# Recognition of a fungal glutathione peroxidase by a helical minibinder

A tyrosine on a loop, just ahead of two closely spaced cysteines, marked the binding site on this glutathione peroxidase from Agaricomycetes. Its partner was a designed minibinder of 93 residues. All structures and effects on binding were computed predictions, not measurements.

Target sequence: MSAKDLVEKAIGGHQIAIFSKSYCPYCKRAKQLLKDNYPDATSVIYELDEMGEGSDIQAYLLQKTGQRTVPNVFIGQEHIGGCDDTVKAHSTKAIAPLLK

Starting binder: GRERRARRRVARADRRLDRILRRGQRELERAPPAEQEALYVAAFAELQRVEERLERRVADPVGKRVYLQSAGKSDRRDRRLARFAARLRRRNQ

Predicted complex (target, then binder):
């Protein structure tokens, strides 16, 4: 399965898709925030540093969104951004409407 | 032109990322265990700011292609960061 197919399936098939690295403290923060506040949302997390396809996925994400860095967060098929963007979206109550 | 400029920006960012990582590793190795996680988070933040700035400066299609061609160096840095994170988890257990 190509990196494009993996990314689009994750985004299209889940309310929350997080492209992450297991050692990243901002990824840990974003994952915890979303788990604590939206536990019923369908979600998928790809730990790119633990996948053979990880570099190809990051390359595709850069082409798709302009963002190569992690966490790279999608909610309701919309590109939210990184950790700061996710925290801001939560604090401004912008996430819940995207989950309907 | 644009390709040569993008190559210079990517190369400069790569050198800066390597310097930050090497400095961060030395600081972590010297630091008491209680300070190590905060130092790791600070170094990671600095690395991420450099990468985010590069993304903005190479956002055009030519720049993105040049950036993608250089991504192999990122894998080496990822492995070094993963090793440090694993060490921190073992110490904190």
């Amino acid at each position: 399965m190509s990196a494009k197919d993996l990314v689009e399936k994750a985004i299209g098939g889940h309310q929350i898709a997080i492209f992450s690295k297991s050692y990243c403290p901002y990824c840990k923060r974003a994952k915890q925030l979303l788990k604590d506040n939206y536990p019923d949302a369908t979600s998928v997390i790809y730990e790119l540093d633990e996948m053979g396809e990880g570099s190809d996925i990051q390359a595709y994400l850069l082409q798709k969104t302009g963002q190569r860095t992690v966490p790279n967060v999608f909610i309701g098929q919309e590109h939210i951004g990184g950790c700061d963007d996710t925290v801001k979206a939560h604090s401004t109550k912008a996430i819940a409407p995207l989950l309907k | 032109g644009r390709e040569r400029r993008a190559r210079r920006r990517v190369a400069r960012a790569d050198r800066r990322l390597d310097r930050i990582l090497r400095r961060g590793q030395r600081e972590l190795e010297r630091a008491p265990p209680a300070e190590q996680e905060a130092l790791y988070v600070a170094a990671f933040a600095e690395l991420q700011r450099v990468e985010e700035r590069l993304e903005r400066r190479v956002a055009d299609p030519v720049g993105k292609r040049v950036y993608l061609q250089s991504a192999g160096k990122s894998d080496r840095r990822d492995r070094r960061l993963a090793r440090f994170a694993a060490r921190l988890r073992r110490r904190n257990q």

The binder's second helix lay across target Y23, C24, P25 and Y26 and reached the target loop running from G66 to V70. Its third helix met target Y23, R68 and the helix bearing A59, L62 and Q63. Each mutant was made from, and compared with, the best design so far, called the template. Mutations were carried forward only when a mutant became the new template.

## The second helix and the target loops

F44->L + L68->Q, in the second and third helices respectively, reduced predicted binding. Binder F44 had covered target Y23, C24, P25 and Y26, whereas leucine reached only P25. Binder L68 had rested against target A59, L62 and Q63, and glutamine kept only A59. Both mutations probably gave up useful nonpolar contact, but their shares could not be separated.

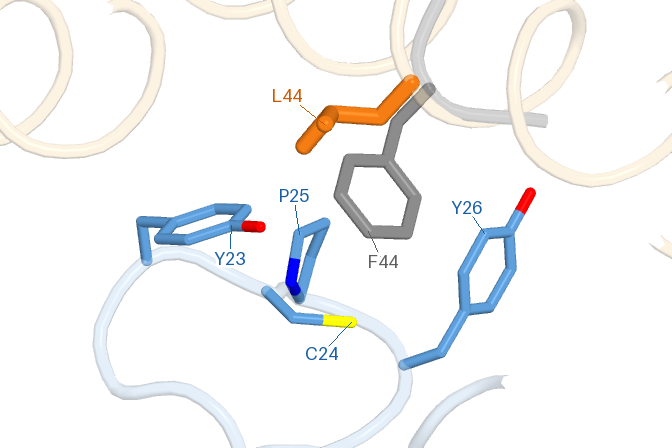
F44->L, with the old side chain in gray, the new one in orange and target Y23, C24, P25 and Y26 in blue. These views use one predicted model apiece and draw its polar contacts as dashes; the text goes by what most predictions agree on, which may be fewer bonds.

Q48->F, a turn further along the second helix, gave a predicted loss. The glutamine had leaned on target Y26 and hydrogen-bonded to the backbone of target V70. Phenylalanine touched target Y26 and T69 but could not form that bond, and binder A45 lost contact with Y26. Extra nonpolar surface apparently did not compensate.

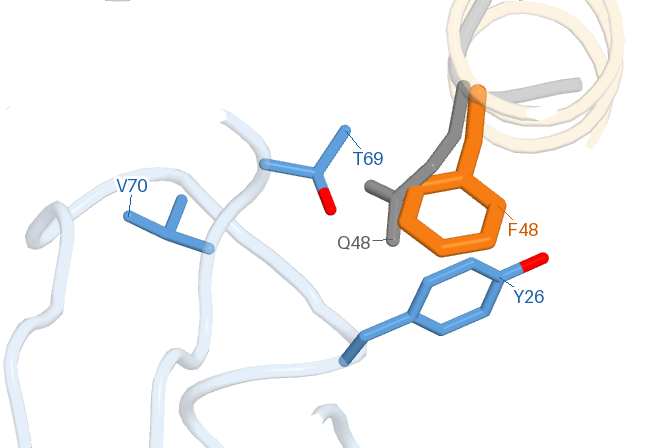
Q48->F beside target Y26, T69 and V70.

With E55->M + A71->H, predicted binding was reduced. Binder E55 had hydrogen-bonded to the backbone of target R68 and T69, while methionine, which has no carboxylate, settled against target L62. Binder Q48 also lost its bond to target V70. Position 71, in the third helix, only grazed the target in either form, so the missing backbone bonds were the likelier, though unproven, cause.

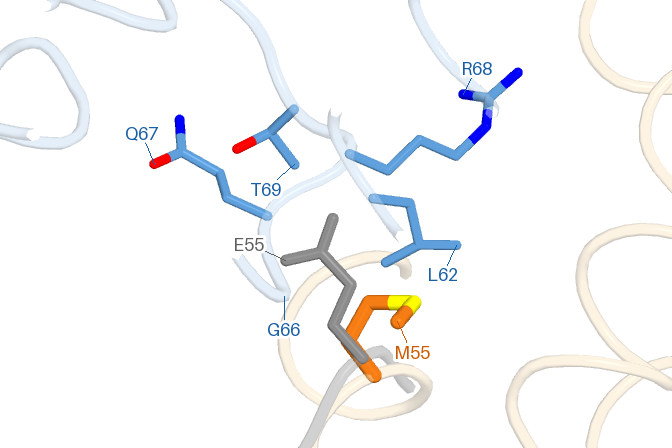
E55->M near target L62, Q67, R68 and T69.

Q48->A also reduced predicted binding. Alanine made no lasting contact, giving up both target Y26 and the V70 backbone. Since a large and a small nonpolar replacement had each brought a loss, the glutamine's hydrogen-bonding amide seemed to matter more than bulk.

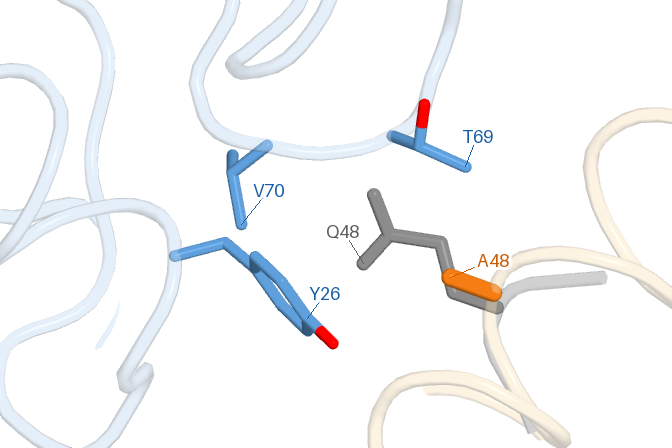
Q48->A with target Y26, T69 and V70.

F44->I produced a large predicted loss. The complex could no longer be modelled with confidence, so no new contacts could be assigned. A shorter, branched side chain presumably could not cover the target from Y23 to Y26 as the flat ring had, in keeping with the limited reach of leucine earlier.

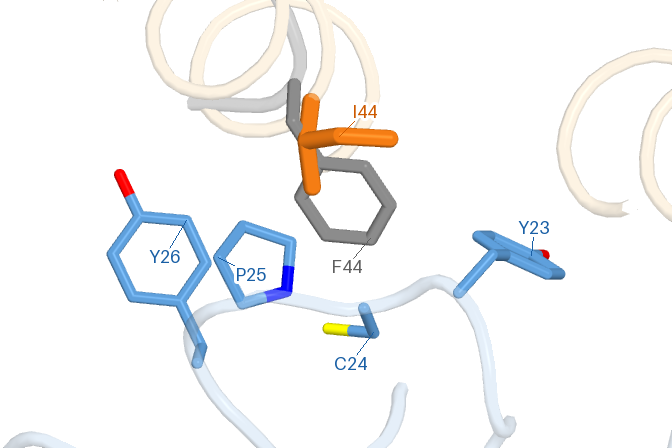
F44->I at target Y23, C24, P25 and Y26.

V41->Y + E52->N, both in the second helix, reduced predicted binding. Binder V41 had sat against target P25, and E52 had just brushed target T69. The mutant's placement was uncertain. Tyrosine may have been too bulky beside the proline, but neither mutation was tested alone.

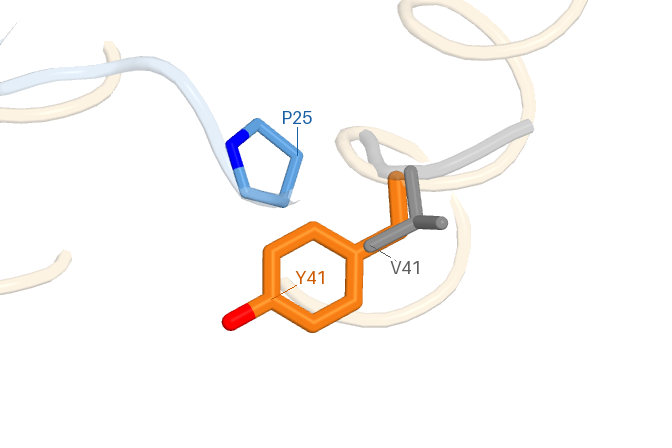
V41->Y next to target P25.

## The edges of the interface

R89->K, near the end of the third helix, left predicted binding essentially unchanged. The arginine had only skimmed target S22, and lysine found no regular partner. The exchange kept the positive charge at a position that appeared to contribute little.

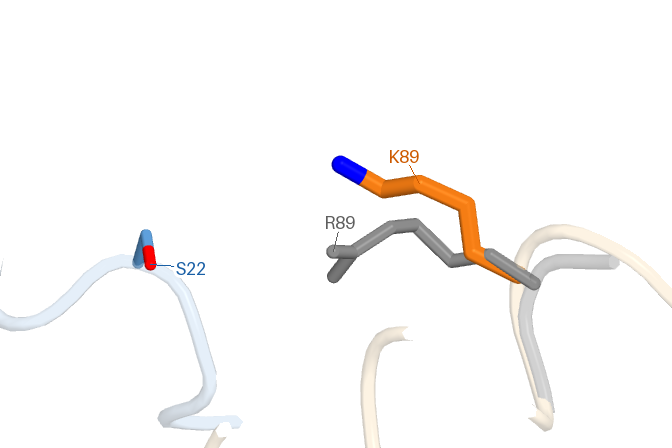
R89->K near target S22.

V41->P + E51->I greatly reduced predicted binding. In the template, V41 touched target P25 and E51 lay at the fringe of target T69, but the mutant had no reliable bound arrangement. Proline lacks the backbone hydrogen that helical bonding requires and could have distorted the second helix, although removing the glutamate may also have contributed.

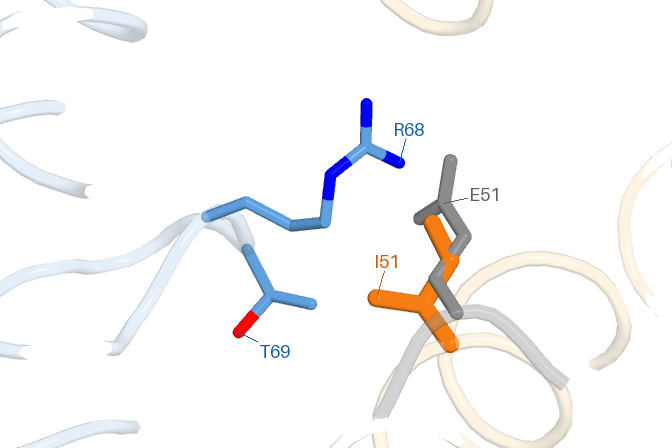
E51->I beside target R68 and T69.

R53->A + K64->R gave a large predicted gain, and this mutant became the template. Position 53, in the second helix, had no persistent target contact before or after. In the third helix, binder K64 had hardly reached the target, whereas arginine hydrogen-bonded to the backbone of target Q63 and T65 and lay against G66. A target helix ends here, and the exposed carbonyls at such an end suit a broad, positive guanidinium group. Elsewhere, binder E51 gained a salt bridge to target R68 and E55 another hydrogen bond to target T69, while binder S74 lost its hydrogen bond to R68. The contacts pointed to the new arginine, without excluding a role for the helix-favoring alanine.

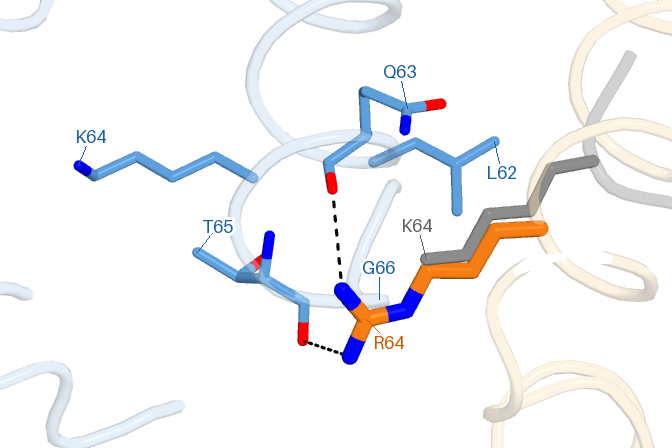
Binder K64->R beside target L62, Q63, T65 and G66.

## Around target Y23 and R68

A85->S, in the third helix, brought a large predicted loss. Both side chains touched target Y23, but the salt bridges from binder E51 and D78 to target R68 disappeared, while S74 regained its hydrogen bond there. A hydroxyl may have suited the aromatic surface or the helix less well, though the local contacts did not explain so large an effect.

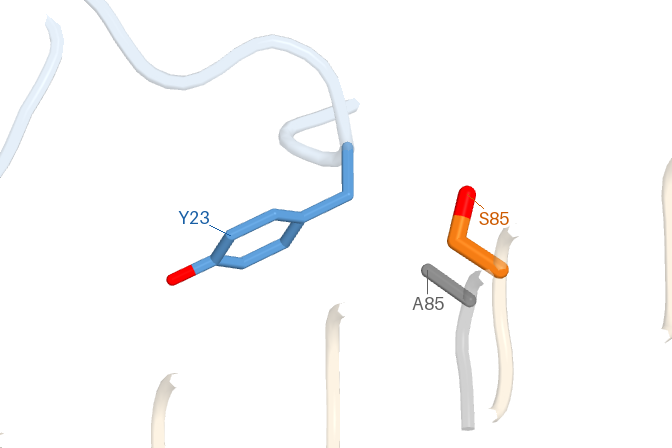
A85->S against target Y23.

After Y67->K + D75->Y, both in the third helix, predicted binding was about the same. Binder Y67 had contacted target L62 and R68, while lysine kept R68 and bonded to the target G66 backbone. Binder D75 had engaged target S55 and R68, while tyrosine lay along target S55, D56 and A59, hydrogen-bonding to D56. The binder shifted, and its Y40 and F44 left target P25. New contacts seemed to offset lost ones, and the template was retained.

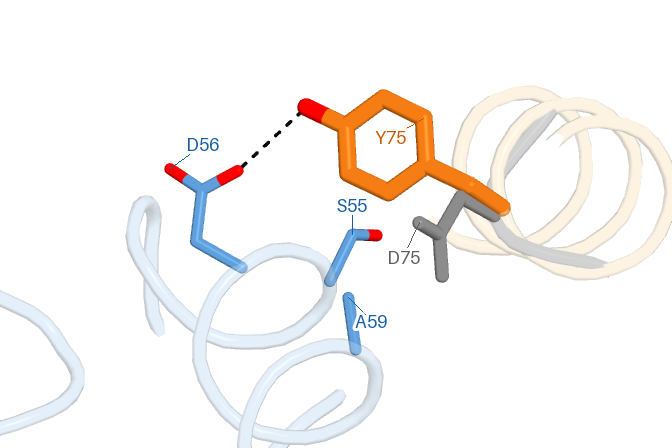
D75->Y near target S55, D56 and A59, with the old binder superposed on the new pose.

Y40->F, in the second helix, improved predicted binding and was carried into the template. The tyrosine had hydrogen-bonded to the backbone of target Y23 and touched P25. Phenylalanine packed against Y23 instead, and binder E55 gained contact with target T69, although binder D78 and A82 lost contacts with Y23. Removing the hydroxyl plausibly freed the ring to find a fit worth more than the hydrogen bond.

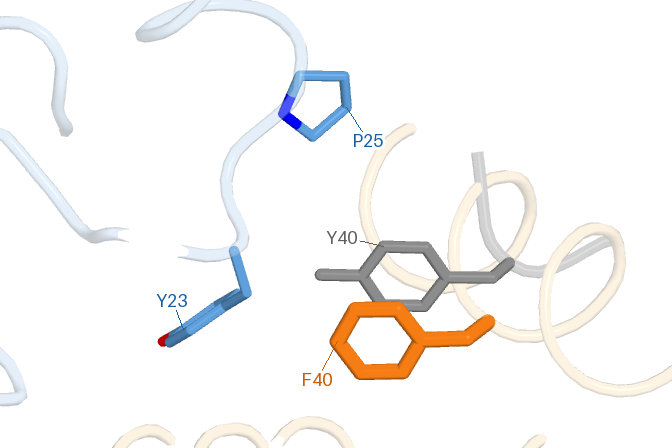
Y40->F with target Y23 and P25.

## Along the third helix

R64->K + Q69->E greatly reduced predicted binding. In the current template, R64 bonded to the backbone of target Q63 and rested on G66, whereas lysine scarcely reached G66. Binder position 69 had no steady contact in either form. Positive charge alone thus appeared insufficient at position 64, although an effect of the added glutamate could not be excluded.

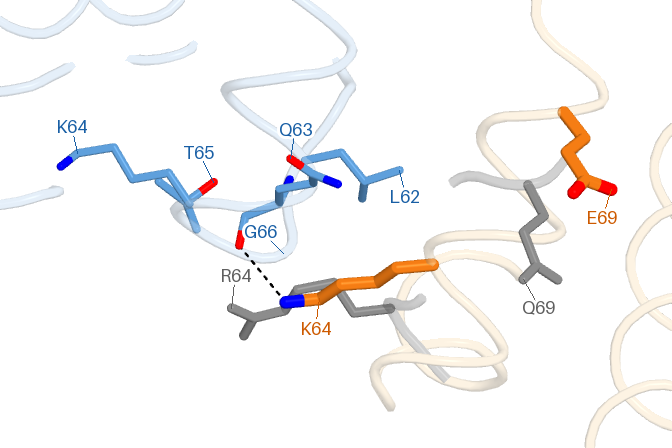
R64->K + Q69->E with the target segment from L62 to G66.

A large predicted loss followed E55->K + R64->L. Lysine at binder position 55 still touched target Q67 but lacked the glutamate's hydrogen bonds to R68 and T69. Leucine lost the arginine's bond to target Q63 and only grazed G66. Binder E52 picked up a bond to target T69, apparently too little to replace the grip on the backbone.

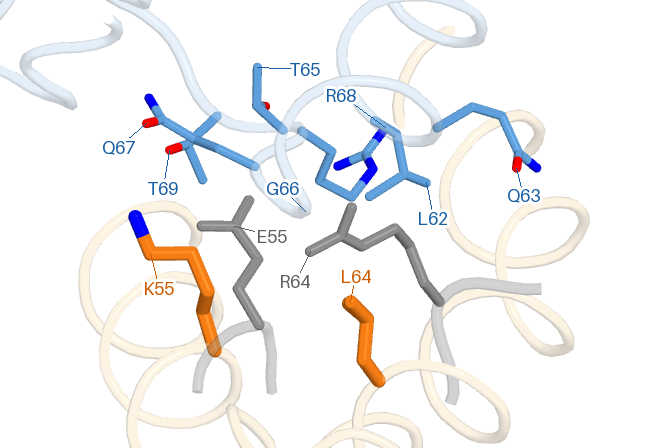
E55->K + R64->L near target Q63, G66, Q67, R68 and T69.

With R64->H + R89->F, predicted binding was sharply reduced. Histidine lay against target L62 instead of Q63 and G66, perhaps being too short to reach as arginine had. Binder position 89 stayed marginal, now near target K28, and binder E51 lost its salt bridge to target R68. The earlier tolerance of lysine at 89 suggested, but did not establish, that position 64 was responsible.

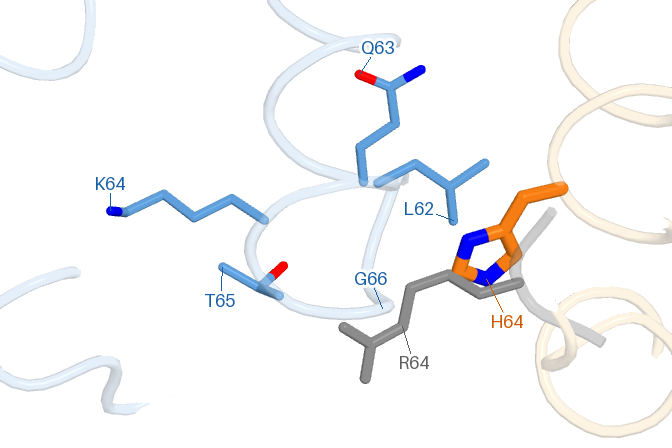
R64->H beside target L62, Q63, T65 and G66.

S74->D caused a large predicted loss. Aspartate kept the serine's contact with target R68 and even added a salt bridge, but binder E55 lost a hydrogen bond and packing with target T69. In the template, that arginine already paired with binder E51, D75 and D78. Another carboxylate may have crowded like charges together and disturbed the neighboring contacts.

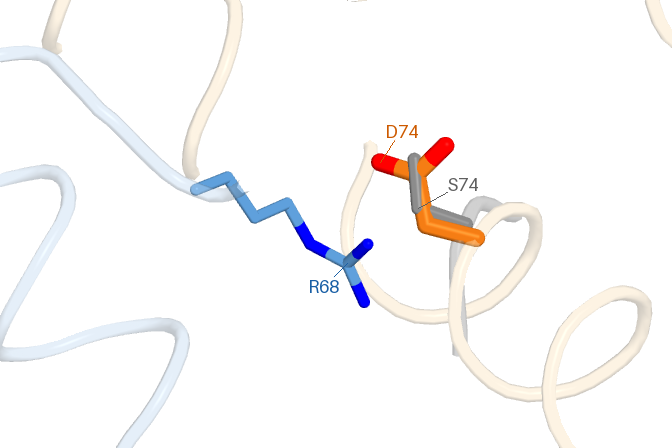
S74->D next to target R68.

R91->A, near the binder's C terminus, made no appreciable difference to predicted binding and was not kept. Neither side chain engaged the target consistently. Binder A82 regained contact with target Y23, without evident benefit.

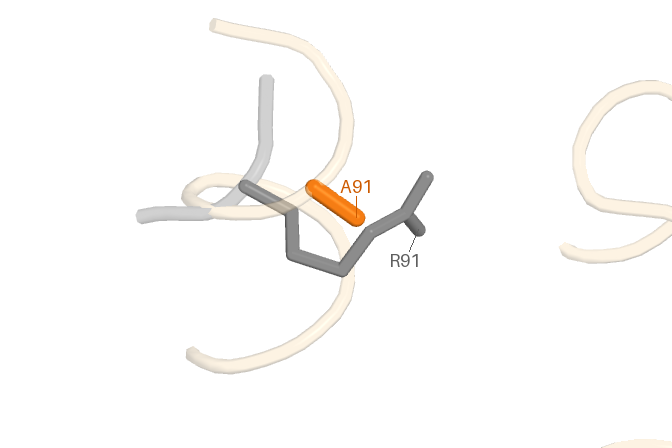
R91->A, with no target residue close enough to be shown.

R64->E greatly reduced predicted binding. The arginine had held target Q63 and G66, and the mutant could not be placed with confidence. Glutamate cannot donate a side-chain hydrogen bond to a carbonyl, and its charge would be expected to oppose the negative end of the target helix. This single mutation showed that position 64 mattered in its own right.

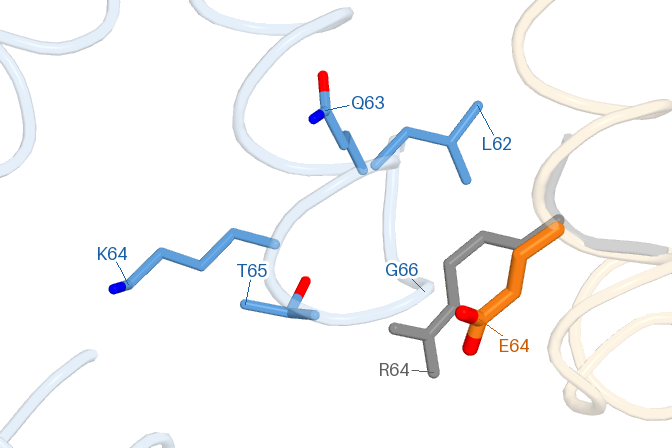
R64->E superposed on the earlier design's pose, with target L62 to G66.

For R64->Q + D78->N, the predicted loss was again large. Besides the backbone bond from R64, the template had salt bridges from D78 to target K21 and R68. The mutant yielded no dependable model of the complex. Neutral amides apparently could not stand in for these charged groups, though the loss could not be divided between them.

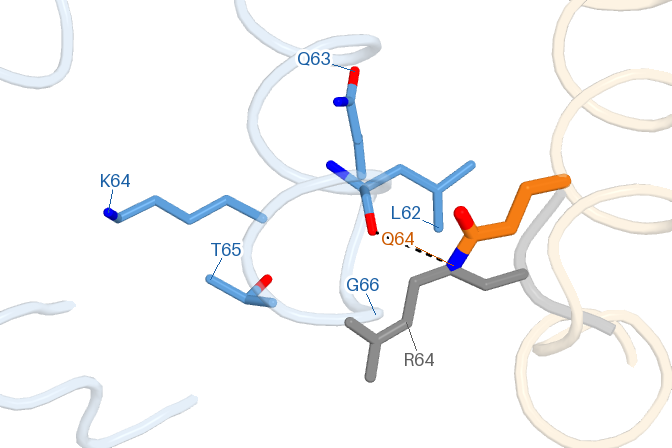
R64->Q near target L62, Q63, T65 and G66.

## The interface as a whole

The best design carried Y40->F + R53->A + K64->R. Its predicted binding was greatly improved over the start, and its interface was modelled with confidence.

Final binder: GRERRARRRVARADRRLDRILRRGQRELERAPPAEQEALFVAAFAELQRVEEALERRVADPVGRRVYLQSAGKSDRRDRRLARFAARLRRRNQ

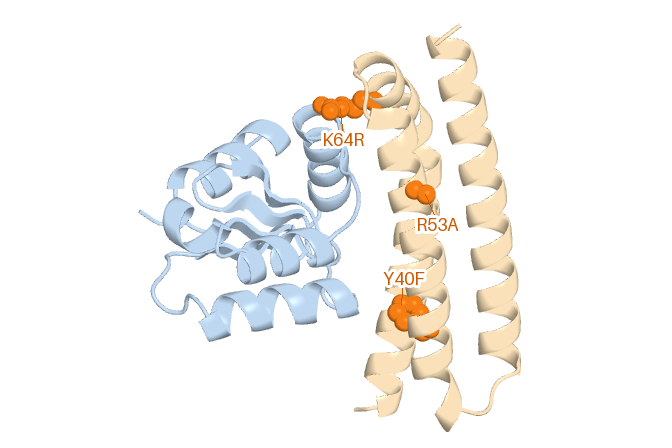
The final complex, with the target in pale blue, the binder in pale orange and the side chains that differ from the start as orange spheres.

The predictions favored a nonpolar cover over target Y23 to Y26, with phenylalanine at binder positions 40 and 44, supported by V41, A45, L81 and A85. They also favored side chains able to hydrogen-bond to exposed target backbone: glutamine at 48 for V70, glutamate at 55 for R68 and T69, and arginine at 64 for Q63. Binder E51, D75 and D78 complemented the charge of target R68, with D78 also reaching target K21.

The predictions argued against smaller aliphatic residues at binder position 44, nonpolar ones at 48, serine at 85 and an extra acid at 74. Every mutant that replaced V41, E55 or R64 also showed a predicted loss, although most carried a second mutation. Room for variation appeared at 89 and 91, and at 67 and 75 when changed together.